Client: My target is the plastid ATP synthase epsilon chain from Prototheca wickerhamii.

Its sequence is: MILKILIMIPDGIFWNNKAEEIILPTNTGQIGILKNHAPLITALDIGVILIRTDKKWVPFIIMGGFALIKQNKITILVNGAESAGTLKLVQSEAAFQEATNKLENAKSKKQYVDALFLFKCAKARYQAAKQLVS

My starting nanobody is: QLQLVETGGGLVKPGGSLRLSCVVSGFGFGILAMAWVRQAPGKELEWVSSINKIDGITYYEDSVKGRFTISTDNAKNTLYLQMSSLKPEDTAVYYCARQRVRTGELDYWGQGTQVTVSS

This is the structural model for those sequences.
């Protein structure tokens, strides 16, 4: 039953608890980790972490980083993290649509890079909000 | 400027296959959806297929379902249309276009590539 999950941000510990399973957003796609998973170090993209605890999937939004998996311990070192519990579906959808439009309208390399980051964040927040209401 | 260039057209016999490519340049302008549109001689433009790159969902006009497959290779900034079981009715100039996610508008177009299906 027991994964020990530590999510750290620059400010300290964001989340530290036990879980049954975790799904991580890697640069090659989602990866699921159950107990007794082989050791792994992987880069994490901006996206949604899903943690199953108490038979429920709890979403968190992360701003990229790394995960270390070893001996049923998963250490997640990320540039930022957000809980999804206060997200509003309608507001998250509107922000995602705005970020989508801004990305499609980018006219320079700098505008594109900035808009892409905001787009990935808004997409993750919208996906997490949808997860909470389903 | 966003530029789209189609290649891969040609002459093929009925029942044959072709793969069209659309190379995209101008990476500073986000591309979140793309489409294939065709125009047969003397006919109006006909939408063929779209892909939403955000969720990977693909859409097809009824007459090409099961025969055509739209896909992307993000590393090469290329959109593909794999066409199989080609029929004379598929003869057309095929265009790729950027499709706006919110509105469905096709706002940047390639020059097109000719596909001819004939005995």
């Amino acid at each position: 039953m027991i994964l020990k999950i530590l999510i750290m941000i620059p400010d300290g510990i964001f989340w530290n608890n036990k879980a049954e399973e975790i799904i991580l957003p890697t640069n090659t796609g989602q990866i699921g980790i159950l107990k007794n998973h082989a050791p792994l170090i992987t880069a994490l993209d901006i996206g949604v972490i899903l943690i199953r605890t108490d038979k429920k999937w709890v979403p968190f939004i992360i701003m990229g980083g790394f995960a270390l998996i070893k001996q049923n311990k998963i250490t997640i070192l990320v540039n930022g993290a957000e809980s999804a519990g206060t997200l509003k579906l309608v507001q998250s959808e509107a922000a995602f649509q705005e970020a989508t439009n801004k990305l499609e309208n980018a006219k320079s390399k700098k505008q594109y890079v900035d808009a892409l980051f905001l787009f990935k964040c808004a997409k993750a927040r919208y996906q997490a909000a949808k997860q909470l209401v389903s | 400027q966003l530029q789209l260039v189609e290649t891969g057209g040609g002459l093929v016999k009925p029942g044959g296959s072709l793969r069209l490519s659309c190379v995209v340049s101008g990476f500073g302008f986000g591309i979140l959806a793309m489409a294939w549109v065709r125009q047969a001689p003397g006919k109006e433009l006909e939408w063929v297929s779209s892909i939403n790159k955000i969720d990977g969902i693909t859409y097809y006009e009824d007459s090409v379902k099961g025969r055509f497959t739209i896909s992307t290779d993000n590393a090469k900034n290329t959109l593909y249309l794999q066409m199989s079981s080609l029929k004379p009715e598929d003869t057309a100039v095929y265009y790729c276009a950027r499709q706006r996610v919110r509105t469905g508008e096709l706002d940047y177009w390639g020059q097109g590539t000719q596909v001819t299906v004939s005995s």

Where is the site?

Consultant: On two helical stretches of the target and the loop between them, roughly F96 to K123. Every structure and outcome here is predicted, with no binding measured. Numbering is sequential along each chain, not an antibody scheme. Each mutant is built on and compared with the reference, the best design so far.

Client: What happens to binding in the nanobody mutant F29→Y/I54→D/L106→M?

Consultant: It likely stays put, so the start remains the reference. In CDR1, F29 rests against target A106 and K107, whereas tyrosine only grazes Y112. In CDR2, D54 loses isoleucine's contact with target F96, keeps F119 and forms a salt bridge with K123. Binder V101 gains packing against target E104, while binder position 106 makes no lasting contact either way. Gains and losses may cancel.

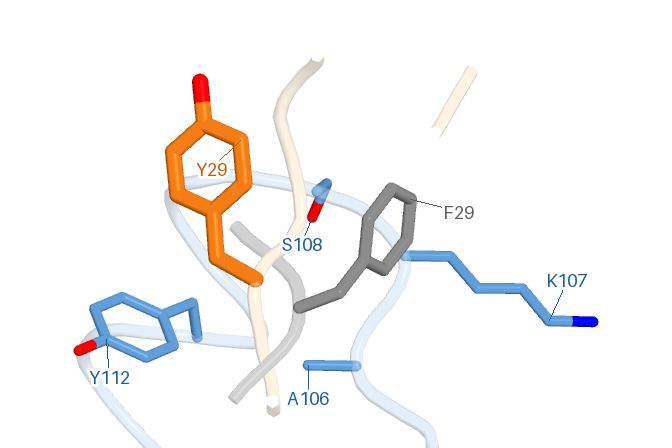
F29→Y, with the old side chain gray, the new one orange, and target A106, K107, S108 and Y112 blue. In every panel, a dashed line is a polar contact in that particular model; the text goes by what most predictions agree on, which may be fewer bonds.

Client: Does G30→Q/L32→V/R102→K bind more tightly or more loosely than the reference?

Consultant: Far more loosely, by prediction, and it cannot be placed reliably. In the reference, G30 makes a backbone hydrogen bond to target L103, L32 nestles among target T100, L103, E104 and F119, and CDR3's R102 meets target Q97. Glutamine may crowd the close backbone approach, or valine may be too short.

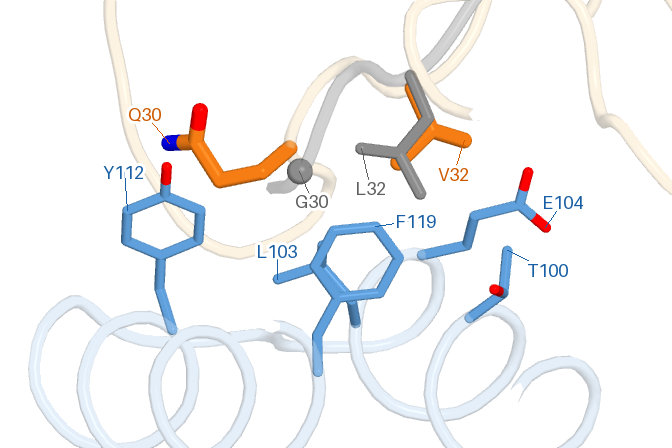
L32→V and G30→Q, with target T100, L103, E104, Y112 and F119.

Client: Should I expect G28→A/L32→F/R100→Y to leave binding intact, or change it?

Consultant: Expect a large change for the worse, with no dependable pose. In CDR3, R100 normally forms a salt bridge with target E104 and hydrogen bonds with N101 and N105. Tyrosine lacks that charge, and phenylalanine may overfill leucine's space.

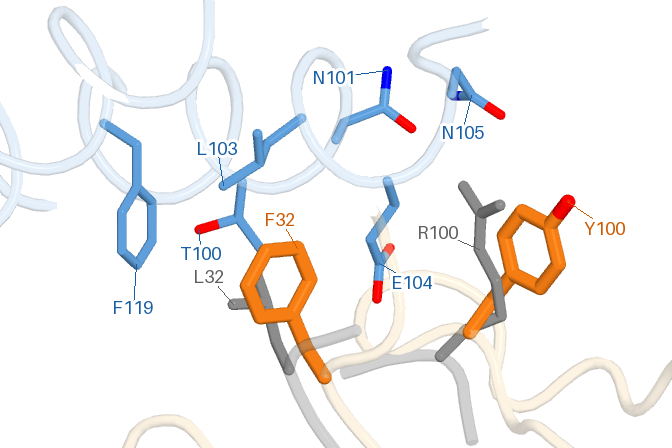
L32→F and R100→Y, with target residues including L103, E104 and F119.

Client: What does G28→L/I54→W do to binding?

Consultant: It likely goes down, and the placement becomes uncertain. Binder G28 skims the target's loop, and I54 lies against target F96, F119 and K123. Both substitutions add bulk that may not fit.

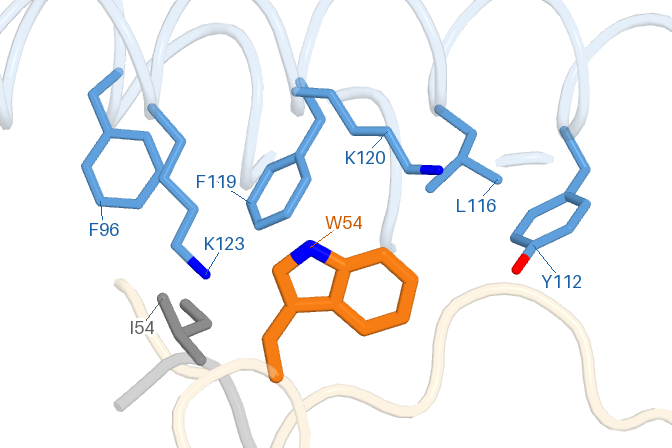
I54→W, with target residues including F96, F119 and K123.

Client: Is F29→Y/G30→K/R102→T tighter or looser?

Consultant: Looser, as modelled, with no trustworthy new contacts. Since Y29 is tolerated in an earlier mutant, suspicion falls on lysine disturbing the backbone bond to target L103, or threonine altering the contact with target Q97.

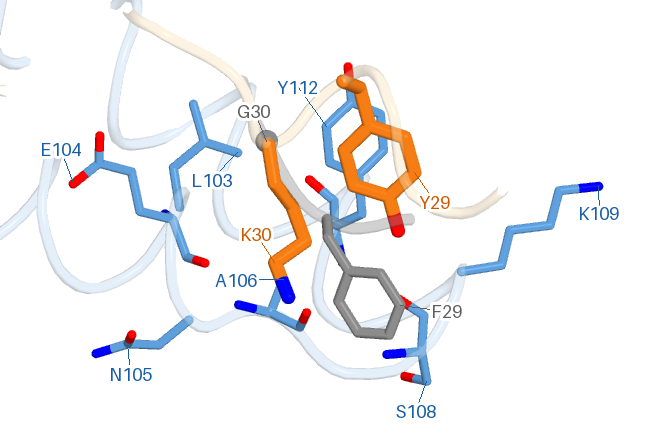
F29→Y and G30→K laid onto the reference pose, with target residues including L103, A106 and Y112.

Client: Would I54→D/E105→K leave binding intact?

Consultant: Intact, by prediction, so the reference stays. D54 again exchanges contact with target F96 for a salt bridge to K123, plausibly an even trade. Binder position 105, in CDR3, has no stable partner with either charge.

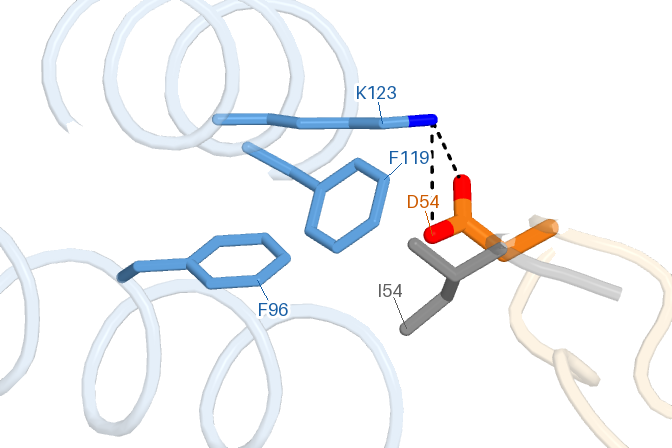
I54→D, with target F96, F119 and K123.

Client: What happens with just F29→Y/I54→D?

Consultant: Binding likely stays level, and neither substitution is kept. The ring at 29 moves from target A106 and K107 to S108, K109 and Y112, while D54 pairs with target K123. Both seem to swap contacts without a net benefit.

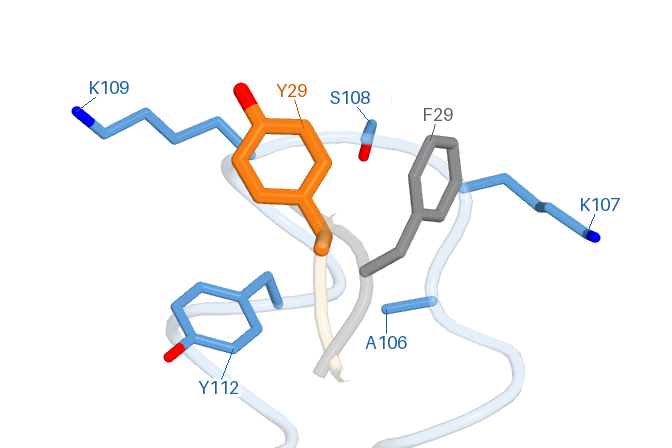
F29→Y, with target A106, K107, S108, K109 and Y112.

Client: Does G28→V/L32→Q tighten or loosen binding?

Consultant: It is predicted to loosen it greatly, leaving no convincing pose. Glutamine puts a polar amide where leucine meets the target's hydrophobic L103 and F119, and valine may crowd the target loop that G28 brushes. Either could be responsible.

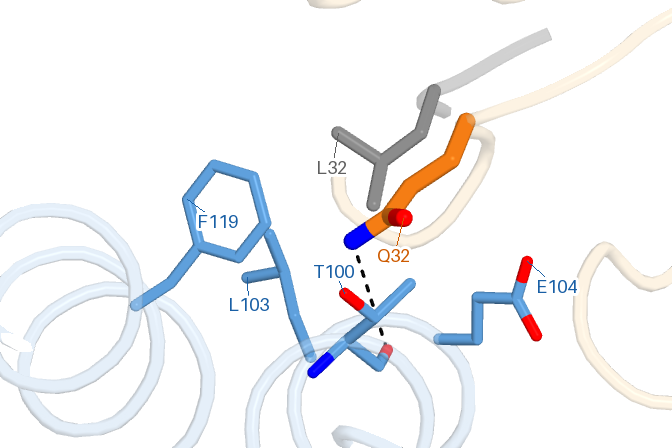
L32→Q, with target T100, L103, E104 and F119.

Client: Should I expect F27→I/L32→I/R100→A to change binding?

Consultant: Yes, expect it to be much worse, with the pose unresolved. F27, in CDR1, has no regular target contact to lose. Alanine, however, removes R100's salt bridge and hydrogen bonds, and isoleucine branches closer to the backbone than leucine, which may spoil the fit at 32.

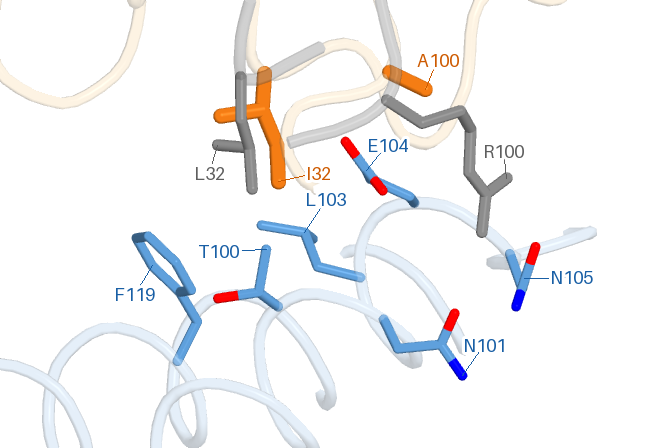
L32→I and R100→A, with target residues including N101, L103, E104 and N105.

Client: What becomes of binding with Q99→N/R100→K?

Consultant: It likely falls sharply, and no clear arrangement emerges. Binder Q99 only brushes target E104, so R100 is the stronger suspect. Lysine keeps the charge but lacks arginine's broad guanidinium group, which reaches target N101, E104 and N105 together. The substitution at 99 could also affect CDR3's shape.

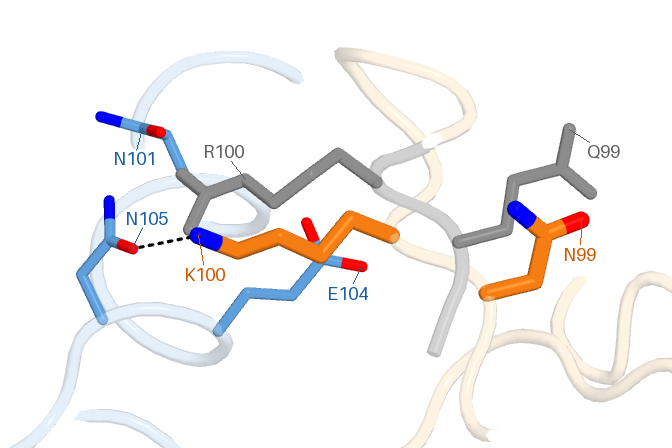
R100→K and Q99→N, with target N101, E104 and N105.

Client: Does L32→I/R100→E hold more tightly or more loosely?

Consultant: Much more loosely in the prediction, without a credible placement. Glutamate would put a negative charge beside target E104, probably turning attraction into repulsion. Isoleucine may also disturb the packing against target L103.

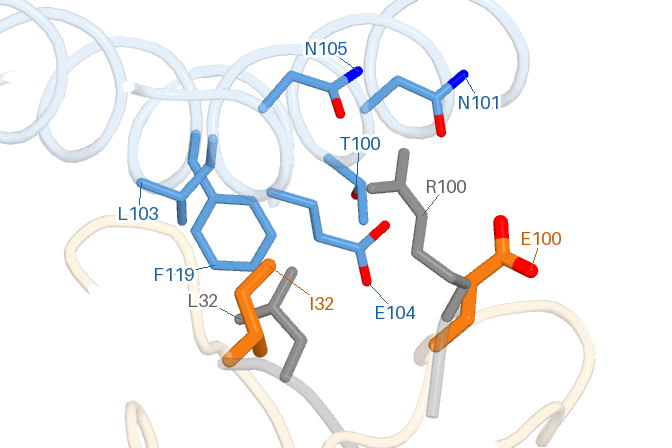
L32→I and R100→E, with target residues including L103, E104 and N105.

Client: Will L32→Q/R100→H preserve binding or change it?

Consultant: The computed change is much for the worse, and the new contacts are unknown. Histidine is shorter than arginine and mostly neutral, so it probably cannot replace the bridge to target E104. Glutamine also makes position 32 less hydrophobic.

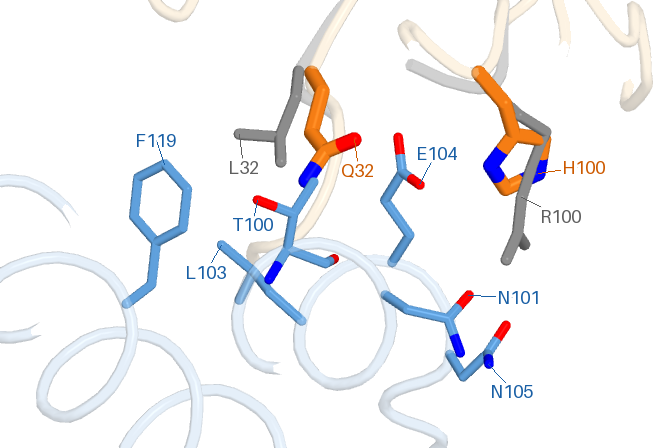
L32→Q and R100→H laid onto the reference pose, with target residues including L103, E104 and F119.

Client: What happens to binding with F27→I/R98→H?

Consultant: It likely drops steeply, with the docking left in doubt. R98, at the base of CDR3, donates a hydrogen bond to the backbone of target E104, which histidine may not reach. F27 has no firm target partner here, but could support CDR1's shape.

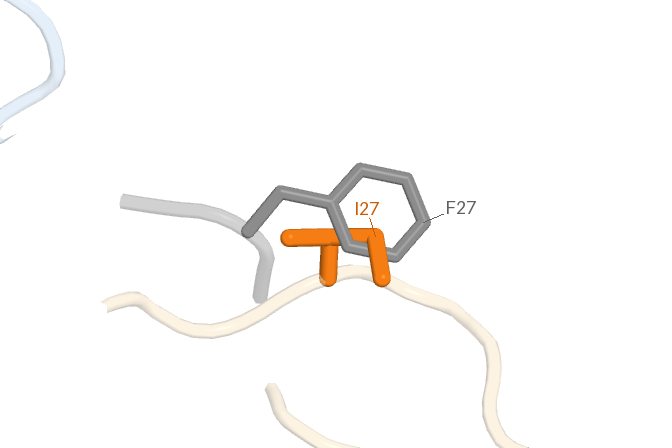
F27→I, with no target residue close enough to be drawn.

Client: Is I54→L/R98→G tighter or looser than the reference?

Consultant: Far looser, as predicted, again without a reliable pose. Leucine keeps the hydrophobic character facing target F96 and F119. Glycine removes R98's hydrogen bond and may make CDR3 floppier, so it seems the likelier cause.

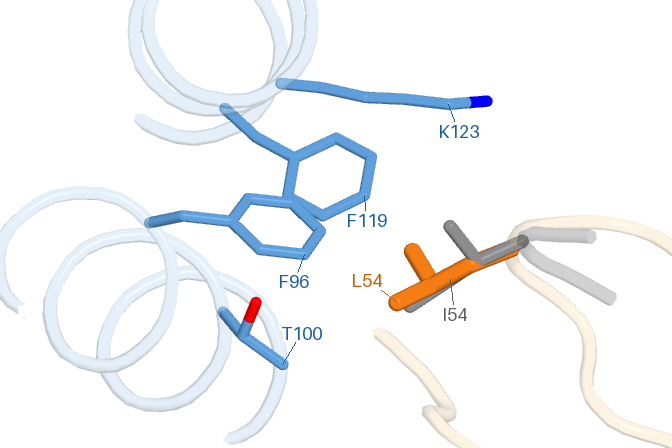
I54→L laid onto the reference pose, with target F96, T100, F119 and K123.

Client: Should L32→R/I54→Q leave binding as it is?

Consultant: No, expect it to weaken greatly, so the start is still the reference. The mutant's position is uncertain, but both substitutions replace hydrophobic side chains beside target F119. Burying arginine's charge at 32 is probably the greater cost, since 54 tolerates even aspartate.

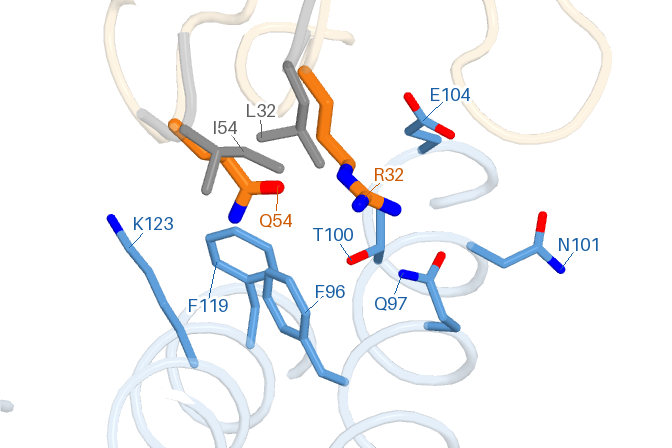
L32→R and I54→Q laid onto the reference pose, with target residues including F96, E104, F119 and K123.

Client: What does G28→T/F29→Y/R102→V do to binding?

Consultant: It likely goes up substantially, and this mutant becomes the reference. Where R102 meets only target Q97, compact V102 lies along Q97, T100 and N101. In CDR1, T28 gives up glycine's glancing contacts, Y29 moves to target K109 and Y112, and F27 takes over target A106 and K107. L32 loses target F119, and R100 loses its hydrogen bond to target N101.

Broader packing in both loops may outweigh those losses. No substitution earns the credit alone, and earlier mutants carrying Y29 show no gain.

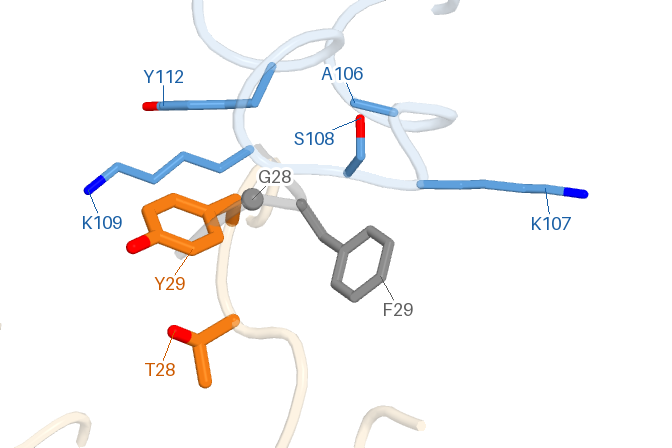
F29→Y and G28→T, with target A106, K107, S108, K109 and Y112.

Client: Does adding K53→L/I54→D make binding tighter or looser than this new reference?

Consultant: Tighter, by prediction, and both substitutions are kept. D54 stays against target F119 and replaces simple packing on K123 with a salt bridge, while L32 regains target F119. Position 53 in CDR2 has no persistent contact before or after. Because I54→D brings no gain in earlier mutants, the benefit may depend on L53 or on the three inherited substitutions; the contacts don't settle which.

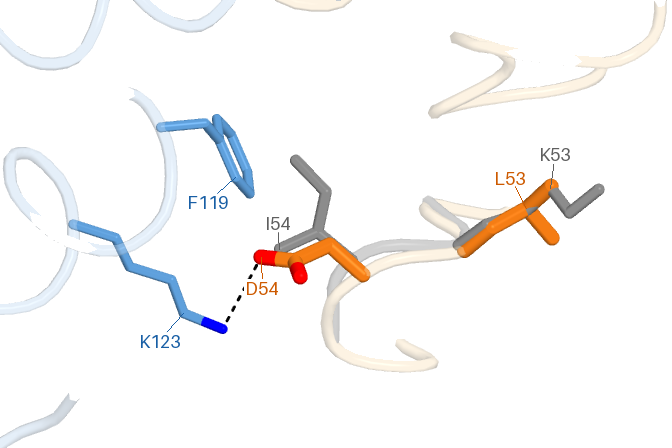
I54→D and K53→L, with target F119 and K123.

Client: Which design is best overall?

Consultant: The one carrying G28→T/F29→Y/K53→L/I54→D/R102→V. It is predicted to bind far better than the start, with moderate confidence in its interface.

Its sequence is: QLQLVETGGGLVKPGGSLRLSCVVSGFTYGILAMAWVRQAPGKELEWVSSINLDDGITYYEDSVKGRFTISTDNAKNTLYLQMSSLKPEDTAVYYCARQRVVTGELDYWGQGTQVTVSS

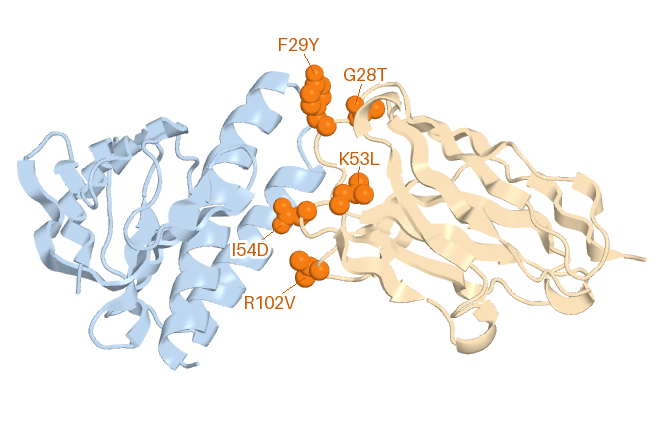
The whole final complex, with the target pale blue, the binder pale orange and side chains that differ from the start as orange spheres.

Client: What does this target want from a binder?

Consultant: The predictions favor a core built around target E104. Binder R98 hydrogen-bonds to its backbone, V101 bonds to it through the binder's own backbone, and R100 pairs with its charge while also reaching target N105. Beside them, L32 supplies a medium-sized hydrophobic side chain for target L103 and F119.

Around that core, they favor aromatic F27 and Y29 against the target's A106 to Y112 stretch, a small hydrophobic V102 along target Q97, T100 and N101, and, in the final combination, acidic D54 opposite target K123.

They argue against replacing L32, R98 or R100, even with similar residues, and against long side chains at binder position 30, though each warning comes from mutants with several substitutions. Changes look more promising at the edges of the interface, with the central leucine and both arginines left in place.